# Nanobody edits at a helix and loop of an SCP domain-containing protein

A proline stood out at this site on the target, an SCP domain-containing protein, its ring lying in a loop just beyond a helix. The binder was a 112-residue nanobody. All structures and binding outcomes here were computed, not measured.

Target sequence: MKMLRAIAVAVLSSACLGAAQPPSATGDFGAQTLALINSYRTSRGLAPLAANGTLKALARQHSQYQATRRHMSHDGFRHRSAQAKAAGLSIVCSENVGSGHLTPQQLFSGWRRSPGHNTNLLRPNLRYAGVSVVAGYSTFFACQ

Starting nanobody: EVQLVESGGGLVQAGGSLRLSCVASGISPNLNNAAWYRQPPGNERDWVATIGKSKTFYADSVKGRFTVSRDNAKNTLYLQMNSLEPEDTATYYCWDYKRLIWGQGTLVTVSS

In silico complex, binder last:
């Protein structure tokens, strides 16, 4: 079992109107981020990842945890992987976290340019994923 | 600059077939690396099938039932959907990996 951890930090100065960017016109912020990740994986000859409701819910819970603590972490990663296994998926999972990104493109680009995060985007045996952003904190959680 | 327009959706009974088309138009509208996605009612948009330069990929839920293909002369992507199930009900979207753009979508409804 291979678990990679990476942290990308972006600090946004909150100005006047609001702290968080609304989702893109094409729908859910996480779903659009996953489409960008799949474009990247396909460009590298890797299979795209199918969305999974359990993995998205776990990603959302972790993004909320990070938002509550105002800090990025991989706390609870082993527990999330066990929950994926209990739902019929593999326990072999990978995770990226992030903060302060305003658009799916910014989030994807930040992960792509970070070597540890990029490794997780390109793991060849991943099959399913969920991406969620809560109050500017993001989680990509993907499993075989 | 490039637009993707899907067509061919409609109402079909379970076990039936539909063929979807996605036509790219505009400046240099090739679809060398493209995909079909779908959005079931009340759910997020999810990957269905990809056709690239040398490889095709299918989501587990559609393998053996759906076939993606491309006609480069017409800048058109196709999705042949066979043995349709009610769970295939969704709006189907074309995605261009190079330009990172979506089409407008075409609705497929599979009745039981």
């Amino acid at each position: 079992m291979k678990m990679l951890r990476a942290i990308a930090v972006a600090v946004l100065s909150s100005a006047c109107l609001g702290a968080a960017q609304p989702p893109s016109a094409t729908g859910d912020f996480g779903a659009q981020t996953l489409a960008l990740i799949n474009s990247y994986r396909t460009s590298r000859g890797l299979a795209p990842l199918a969305a999974n409701g359990t993995l998205k819910a776990l990603a959302r819970q972790h993004s909320q945890y990070q938002a509550t603590r105002r800090h990025m972490s991989h706390d609870g990663f082993r527990h999330r992987s066990a929950q994926a296994k209990a739902a019929g998926l593999s326990i072999v999972c990978s995770e990226n976290v992030g903060s302060g990104h305003l658009t799916p493109q910014q989030l994807f680009s930040g992960w792509r340019r970070s070597p540890g995060h990029n490794t997780n985007l390109l793991r060849p045996n991943l099959r399913y994923a969920g991406v969620s952003v809560v109050a500017g904190y993001s989680t990509f959680f993907a499993c075989q | 600059e490039v637009q993707l327009v899907e067509s061919g959706g409609g109402l079909v009974q379970a076990g039936g077939s539909l063929r979807l088309s996605c036509v790219a138009s505009g400046i240099s509208p090739n679809l060398n690396n493209a995909a079909w996605y779908r959005q079931p009612p009340g759910n997020e948009r999810d990957w269905v099938a990809t056709i690239g330069k040398s490889k095709t990929f299918y989501a587990d839920s559609v393998k053996g039932r759906f076939t993606v293909s491309r006609d480069n002369a017409k800048n058109t992507l196709y999705l042949q959907m066979n043995s349709l199930e009610p769970e295939d009900t969704a709006t189907y979207y074309c995605w261009d990996y190079k330009r990172l753009i979506w089409g407008q979508g075409t609705l497929v409804t599979v009745s039981s």

Residues were numbered sequentially along each chain, without an antibody numbering scheme. Every edit was to the nanobody, and each mutant was compared with the baseline, the best design up to that point.

## 1. p.Phe57Leu

Checked in silico, p.Phe57Leu looked like a binding downgrade. Phe57, in CDR2, had rested against the target's loop at Leu46, Ala47 and Pro48, whereas the leucine mutant could not be placed reliably. Leucine is hydrophobic too, but probably offered too little flat surface to cover the loop.

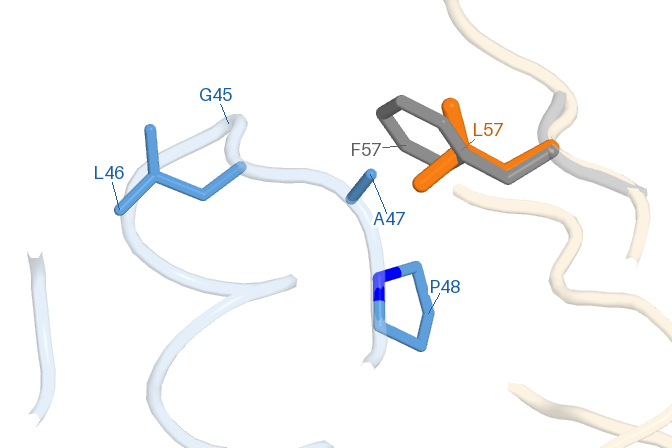
p.Phe57Leu is overlaid on the baseline pose, with the old side chain gray, the new one orange, and target residues Gly45 to Pro48 blue. Throughout, dashed lines are the polar contacts of just the one model drawn; the text counts only contacts that most of the models share.

## 2. p.Tyr97Phe and p.Leu100Phe

The CDR3 edits p.Tyr97Phe and p.Leu100Phe were assessed together, and predicted binding worsened. On the target's helix, Tyr97 had touched Asn38, Ser39 and Thr42, while Leu100 had met Leu36. No dependable binding mode emerged. Either the lost hydroxyl beside polar residues or the added bulk at 100 could have been responsible.

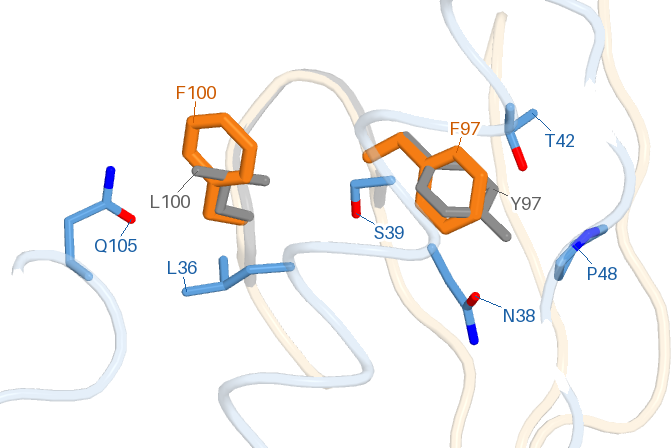
p.Tyr97Phe and p.Leu100Phe are overlaid on the baseline pose near target Leu36, Asn38, Ser39 and Thr42.

## 3. p.Phe57Tyr

Modelled binding strength for p.Phe57Tyr seemed lower than the baseline's. Tyrosine retained the ring that had covered target Leu46, Ala47 and Pro48, yet the complex became uncertain. The added hydroxyl may have lacked a partner on this largely nonpolar loop; aromatic character alone was apparently not enough.

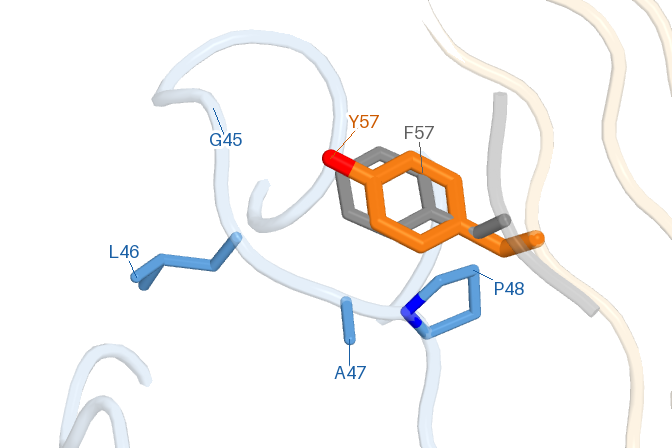
p.Phe57Tyr is shown beside target Gly45, Leu46, Ala47 and Pro48.

## 4. p.Asn30Ser and p.Lys98His

The mutant carrying p.Asn30Ser and p.Lys98His was classified as reducing predicted affinity. Neither Asn30 in CDR1 nor Lys98 in CDR3 had touched the target consistently, but the mutant had no convincing placement. The contacts did not explain this result.

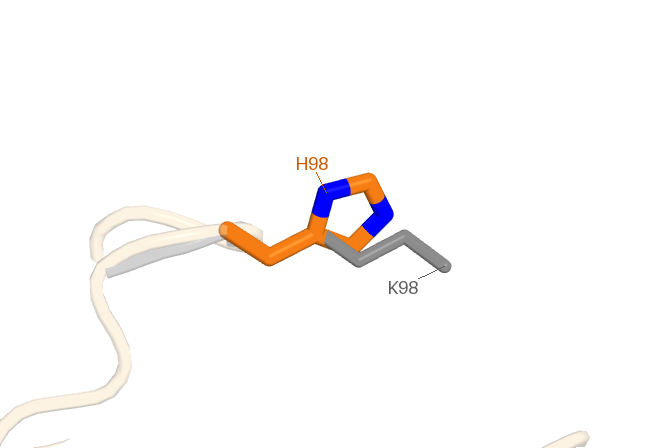
p.Lys98His is overlaid on the baseline pose, with no target residue near enough to draw.

## 5. p.Asn33Phe and p.Phe57Trp

As a variant of the baseline, the mutant with p.Asn33Phe and p.Phe57Trp was predicted to bind far more strongly. In CDR1, Asn33 had only grazed target Thr42, and Phe33 found no lasting contact. Trp57 kept the target's Leu46, Ala47 and Pro48 and also reached Thr42 and Gly45. An indole broad enough to span helix and loop was a plausible explanation, although the edits were not separated. Both were carried forward.

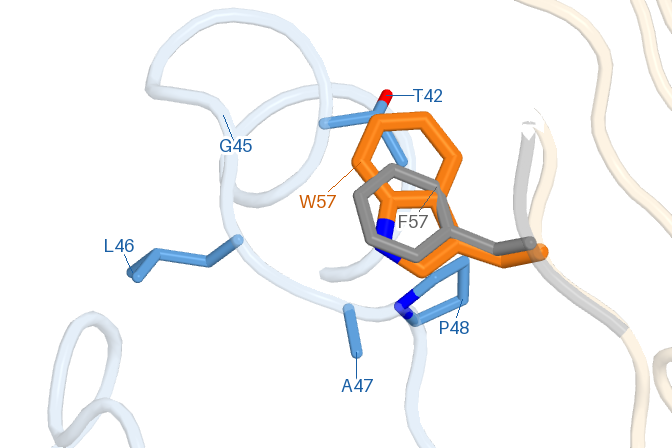
p.Phe57Trp is shown against target Thr42 and Gly45 to Pro48.

## 6. p.Trp57Ile

In silico, p.Trp57Ile looked like a major binding downgrade. Trp57 had covered target Thr42 and the loop from Gly45 to Pro48; with isoleucine, the nanobody's position was unresolved. A short, branched side chain presumably could not span that surface.

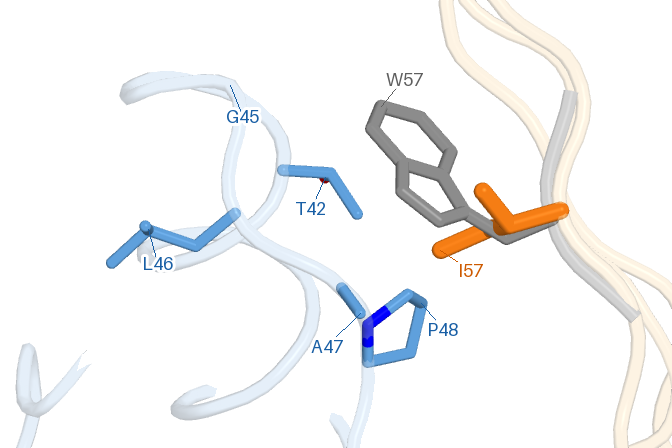
p.Trp57Ile is overlaid on the baseline pose beside target Thr42 and Gly45 to Pro48.

## 7. p.Trp95Asn

The edit examined here was p.Trp95Asn, and computed binding worsened sharply. Trp95, in CDR3, had lain against the target's Ala35 and Leu36 while hydrogen-bonding to Ser39. The mutant gave no trustworthy complex. Asparagine can also donate a hydrogen bond, but likely lacked the reach and nonpolar area to do both jobs.

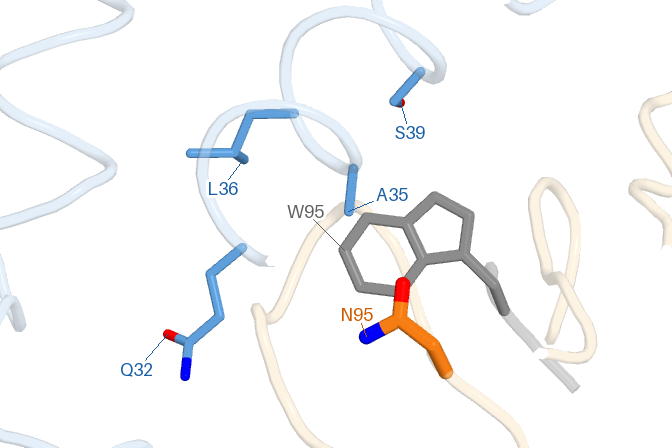
p.Trp95Asn is shown near target Gln32, Ala35, Leu36 and Ser39.

## 8. p.Trp57Met and p.Tyr97Leu

With p.Trp57Met and p.Tyr97Leu, predicted binding strength seemed far below the baseline's. Two aromatic side chains were removed, one from the target's Thr42 and adjoining loop, the other from its Asn38 and Ser39. No reliable arrangement remained. Flexible methionine may have been a poor substitute for a rigid indole, and leucine offered the polar helix face no hydrogen bonds, but their shares were unknown.

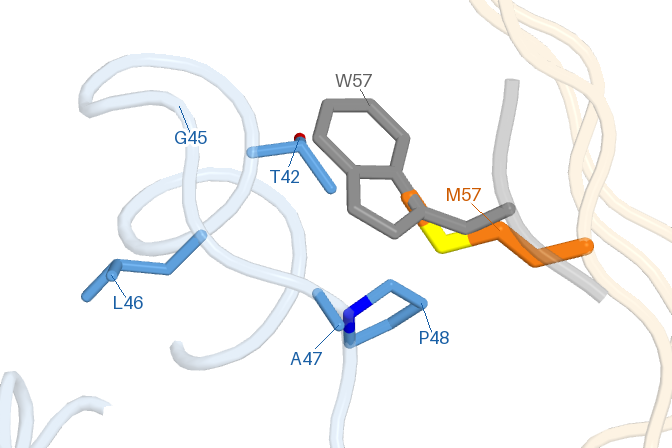
p.Trp57Met is shown beside target Thr42 and Gly45 to Pro48.

## 9. p.Trp57Lys

The p.Trp57Lys mutant was classified as strongly affinity-reducing in the prediction. The indole's coverage of target Thr42 and Gly45 to Pro48 gave way to an undetermined binding mode. Lysine was long but narrow, and this patch had no acidic side chain to balance its charge, which probably compounded the loss of surface.

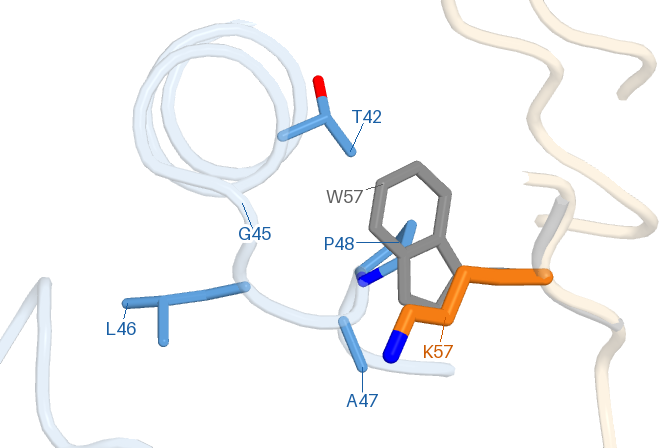
p.Trp57Lys is overlaid on the baseline pose near target Thr42 and Gly45 to Pro48.

## 10. p.Phe33Arg and p.Leu100Ile

Relative to the baseline, the mutant with p.Phe33Arg and p.Leu100Ile was a stronger predicted binder. Where Phe33 had made no consistent contact, Arg33 hydrogen-bonded to the target's Thr42 and Ser39 backbone and leaned on Ser43. Ile100 met target Leu36, as leucine had. A long hydrogen-bond donor seemed well suited to this polar end of the helix, though neither edit was tested alone. Both entered the baseline.

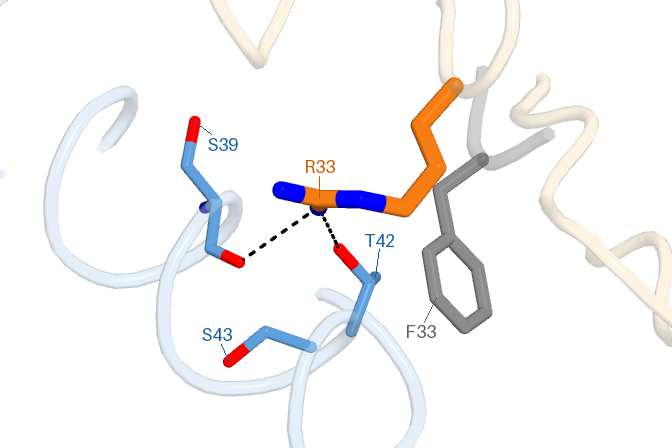
p.Phe33Arg is shown with target Ser39, Thr42 and Ser43.

## 11. p.Tyr97Asp

Checked computationally, p.Tyr97Asp looked like a large binding upgrade. In this baseline, Tyr97 had simply rested on target Ser39. Asp97 kept that contact and formed hydrogen bonds to both Ser39 and Thr42. A compact carboxylate apparently matched these neighboring hydroxyls better than a bulky ring did. The edit was kept.

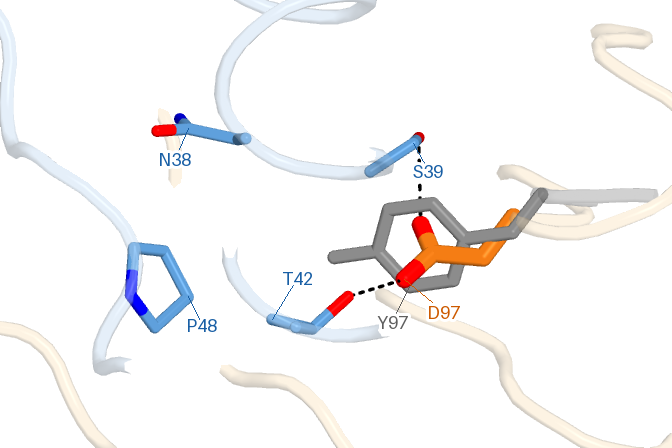
p.Tyr97Asp is shown with target Asn38, Ser39, Thr42 and Pro48.

## 12. p.Asp97Tyr and p.Ile100Leu

Next came the reversions p.Asp97Tyr and p.Ile100Leu, and modelled binding worsened greatly. Tyr97 touched target Asn38 and Ser39 but lacked aspartate's hydrogen bonds, while Leu100 still met Leu36. Elsewhere, nanobody Arg33 gained a hydrogen bond to the Ser39 backbone but stopped packing against Thr42. Nanobody Lys55 lost its bond to the Gly45 backbone, and Trp95 lost contact with Ala35. Given mutant 11, position 97 was the likelier cause.

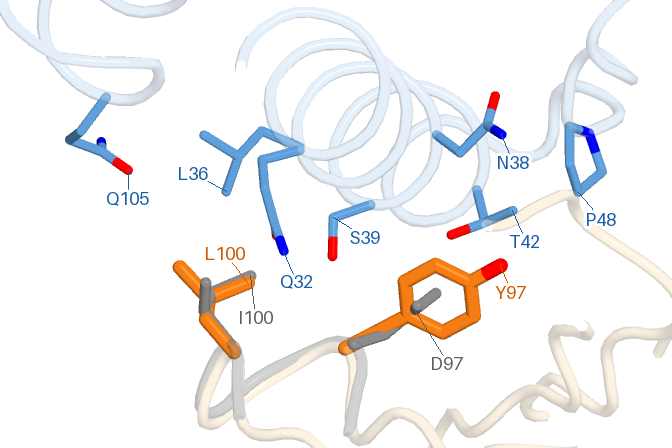
p.Asp97Tyr and p.Ile100Leu are shown near target Leu36, Asn38, Ser39 and Thr42.

## 13. p.Asp97Glu

Predicted binding strength for p.Asp97Glu seemed about level with the baseline's. Glu97 still touched target Ser39 and hydrogen-bonded to Thr42, although the bond to Ser39 disappeared, as did nanobody Arg33's packing against Thr42. This suggested that having a carboxylate there mattered more than its exact reach. Asp97 was retained.

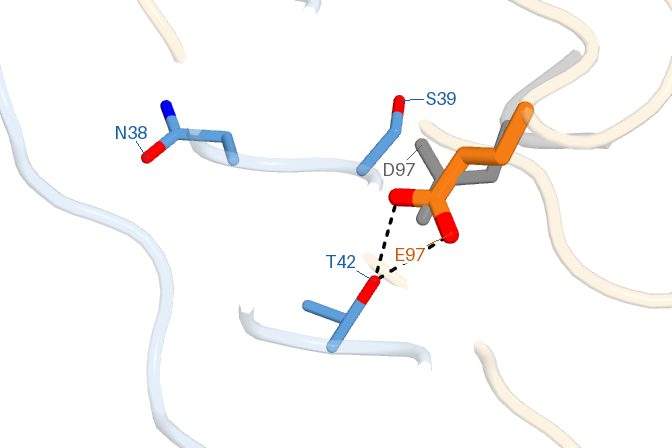
p.Asp97Glu is shown beside target Asn38, Ser39 and Thr42.

## 14. p.Ile100Val

The p.Ile100Val mutant was classified as roughly neutral for computed affinity. Valine, one carbon smaller, touched target Leu36 just as isoleucine had, so a modest branched hydrophobe appeared sufficient. Ile100 stayed in the baseline.

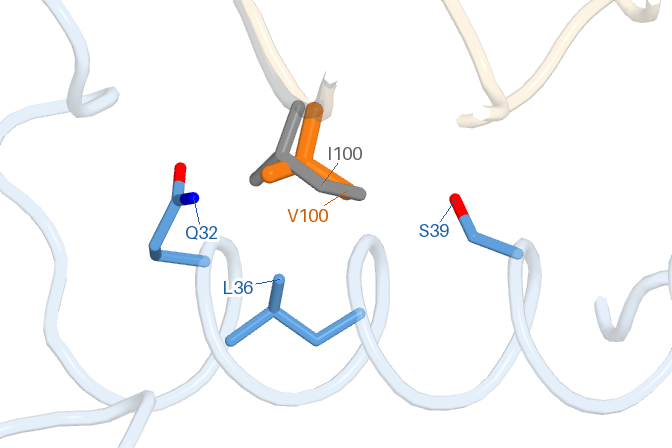
p.Ile100Val is shown near target Gln32, Leu36 and Ser39.

## 15. p.Trp57Phe and p.Asp97Tyr

Against the baseline, the mutant with p.Trp57Phe and p.Asp97Tyr was predicted to be a much weaker binder. It gave up the indole spanning target Thr42 and the loop, along with the carboxylate bonded to Ser39 and Thr42, and could not be positioned with confidence. Both replacements had contacted the target in the starting design, so their effect may have depended on the surrounding residues.

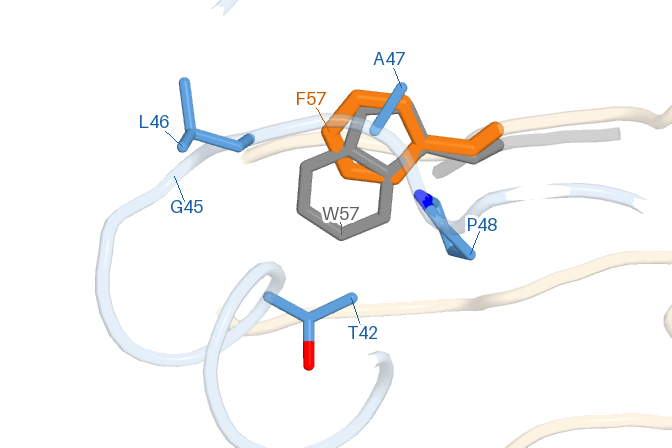
p.Trp57Phe is shown beside target Thr42 and Gly45 to Pro48.

## 16. p.Thr50Gly and p.Trp57Val

Checked in silico, p.Thr50Gly with p.Trp57Val looked like a severe binding downgrade. In CDR2, Thr50 had only brushed target Thr42 and Pro48, whereas Trp57 had covered both, plus Gly45 to Ala47. No credible complex resulted. Valine probably left the loop uncovered, as inferred for isoleucine, and glycine may also have loosened CDR2. The baseline was unchanged.

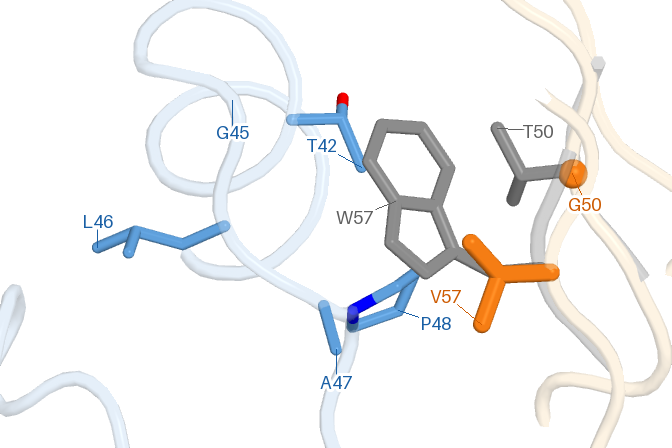
p.Thr50Gly and p.Trp57Val are overlaid on the baseline pose near target Thr42 and Gly45 to Pro48.

## The resulting design

Mutant 11 was the best overall, differing from the start by p.Asn33Arg, p.Phe57Trp, p.Tyr97Asp and p.Leu100Ile. It was predicted to bind far better than the starting nanobody, with a confidently modelled interface.

Final nanobody: EVQLVESGGGLVQAGGSLRLSCVASGISPNLNRAAWYRQPPGNERDWVATIGKSKTWYADSVKGRFTVSRDNAKNTLYLQMNSLEPEDTATYYCWDDKRIIWGQGTLVTVSS

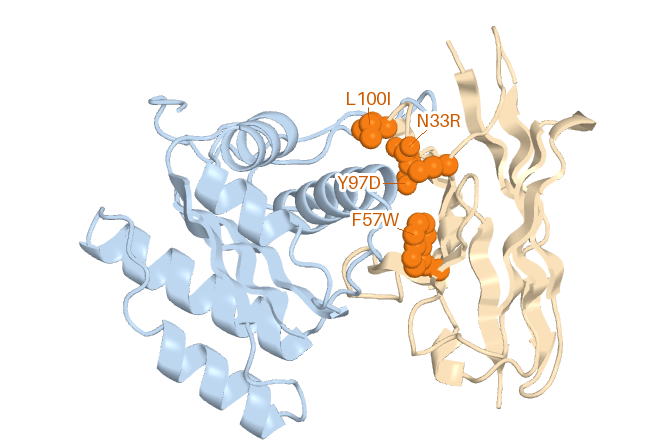
The whole final complex is shown with the target pale blue, the nanobody pale orange, and side chains that differ from the start as orange spheres.

## What the predictions favored on this target

Over the target's Thr42 and Gly45 to Pro48, the predictions favored a broad, flat side chain, the nanobody's Trp57. Along the helix, they favored Trp95 against target Ala35 and Ser39, and a branched hydrophobe, isoleucine or valine, at 100 against Leu36. The helix's hydroxyl-rich end suited polar partners: aspartate or glutamate at 97 facing Ser39 and Thr42, and probably arginine at 33 facing Thr42 and Ser43.

Other nanobody contacts persisted but were never edited. Tyr37 and Trp102 hydrogen-bonded to target Asn38 and Gln32, respectively. Trp47 lay against Pro48 and Ala50, while Asp46 and Lys55 bonded to the backbone of Ala51 and Gly45. Nanobody Glu44 and Asp60 formed salt bridges with target Lys56 and Arg127.

The predictions argued against smaller or charged replacements for Trp57, asparagine at 95, and a return to tyrosine at 97. They also advised caution with residues outside the interface, since one pair of such edits weakened modelled binding.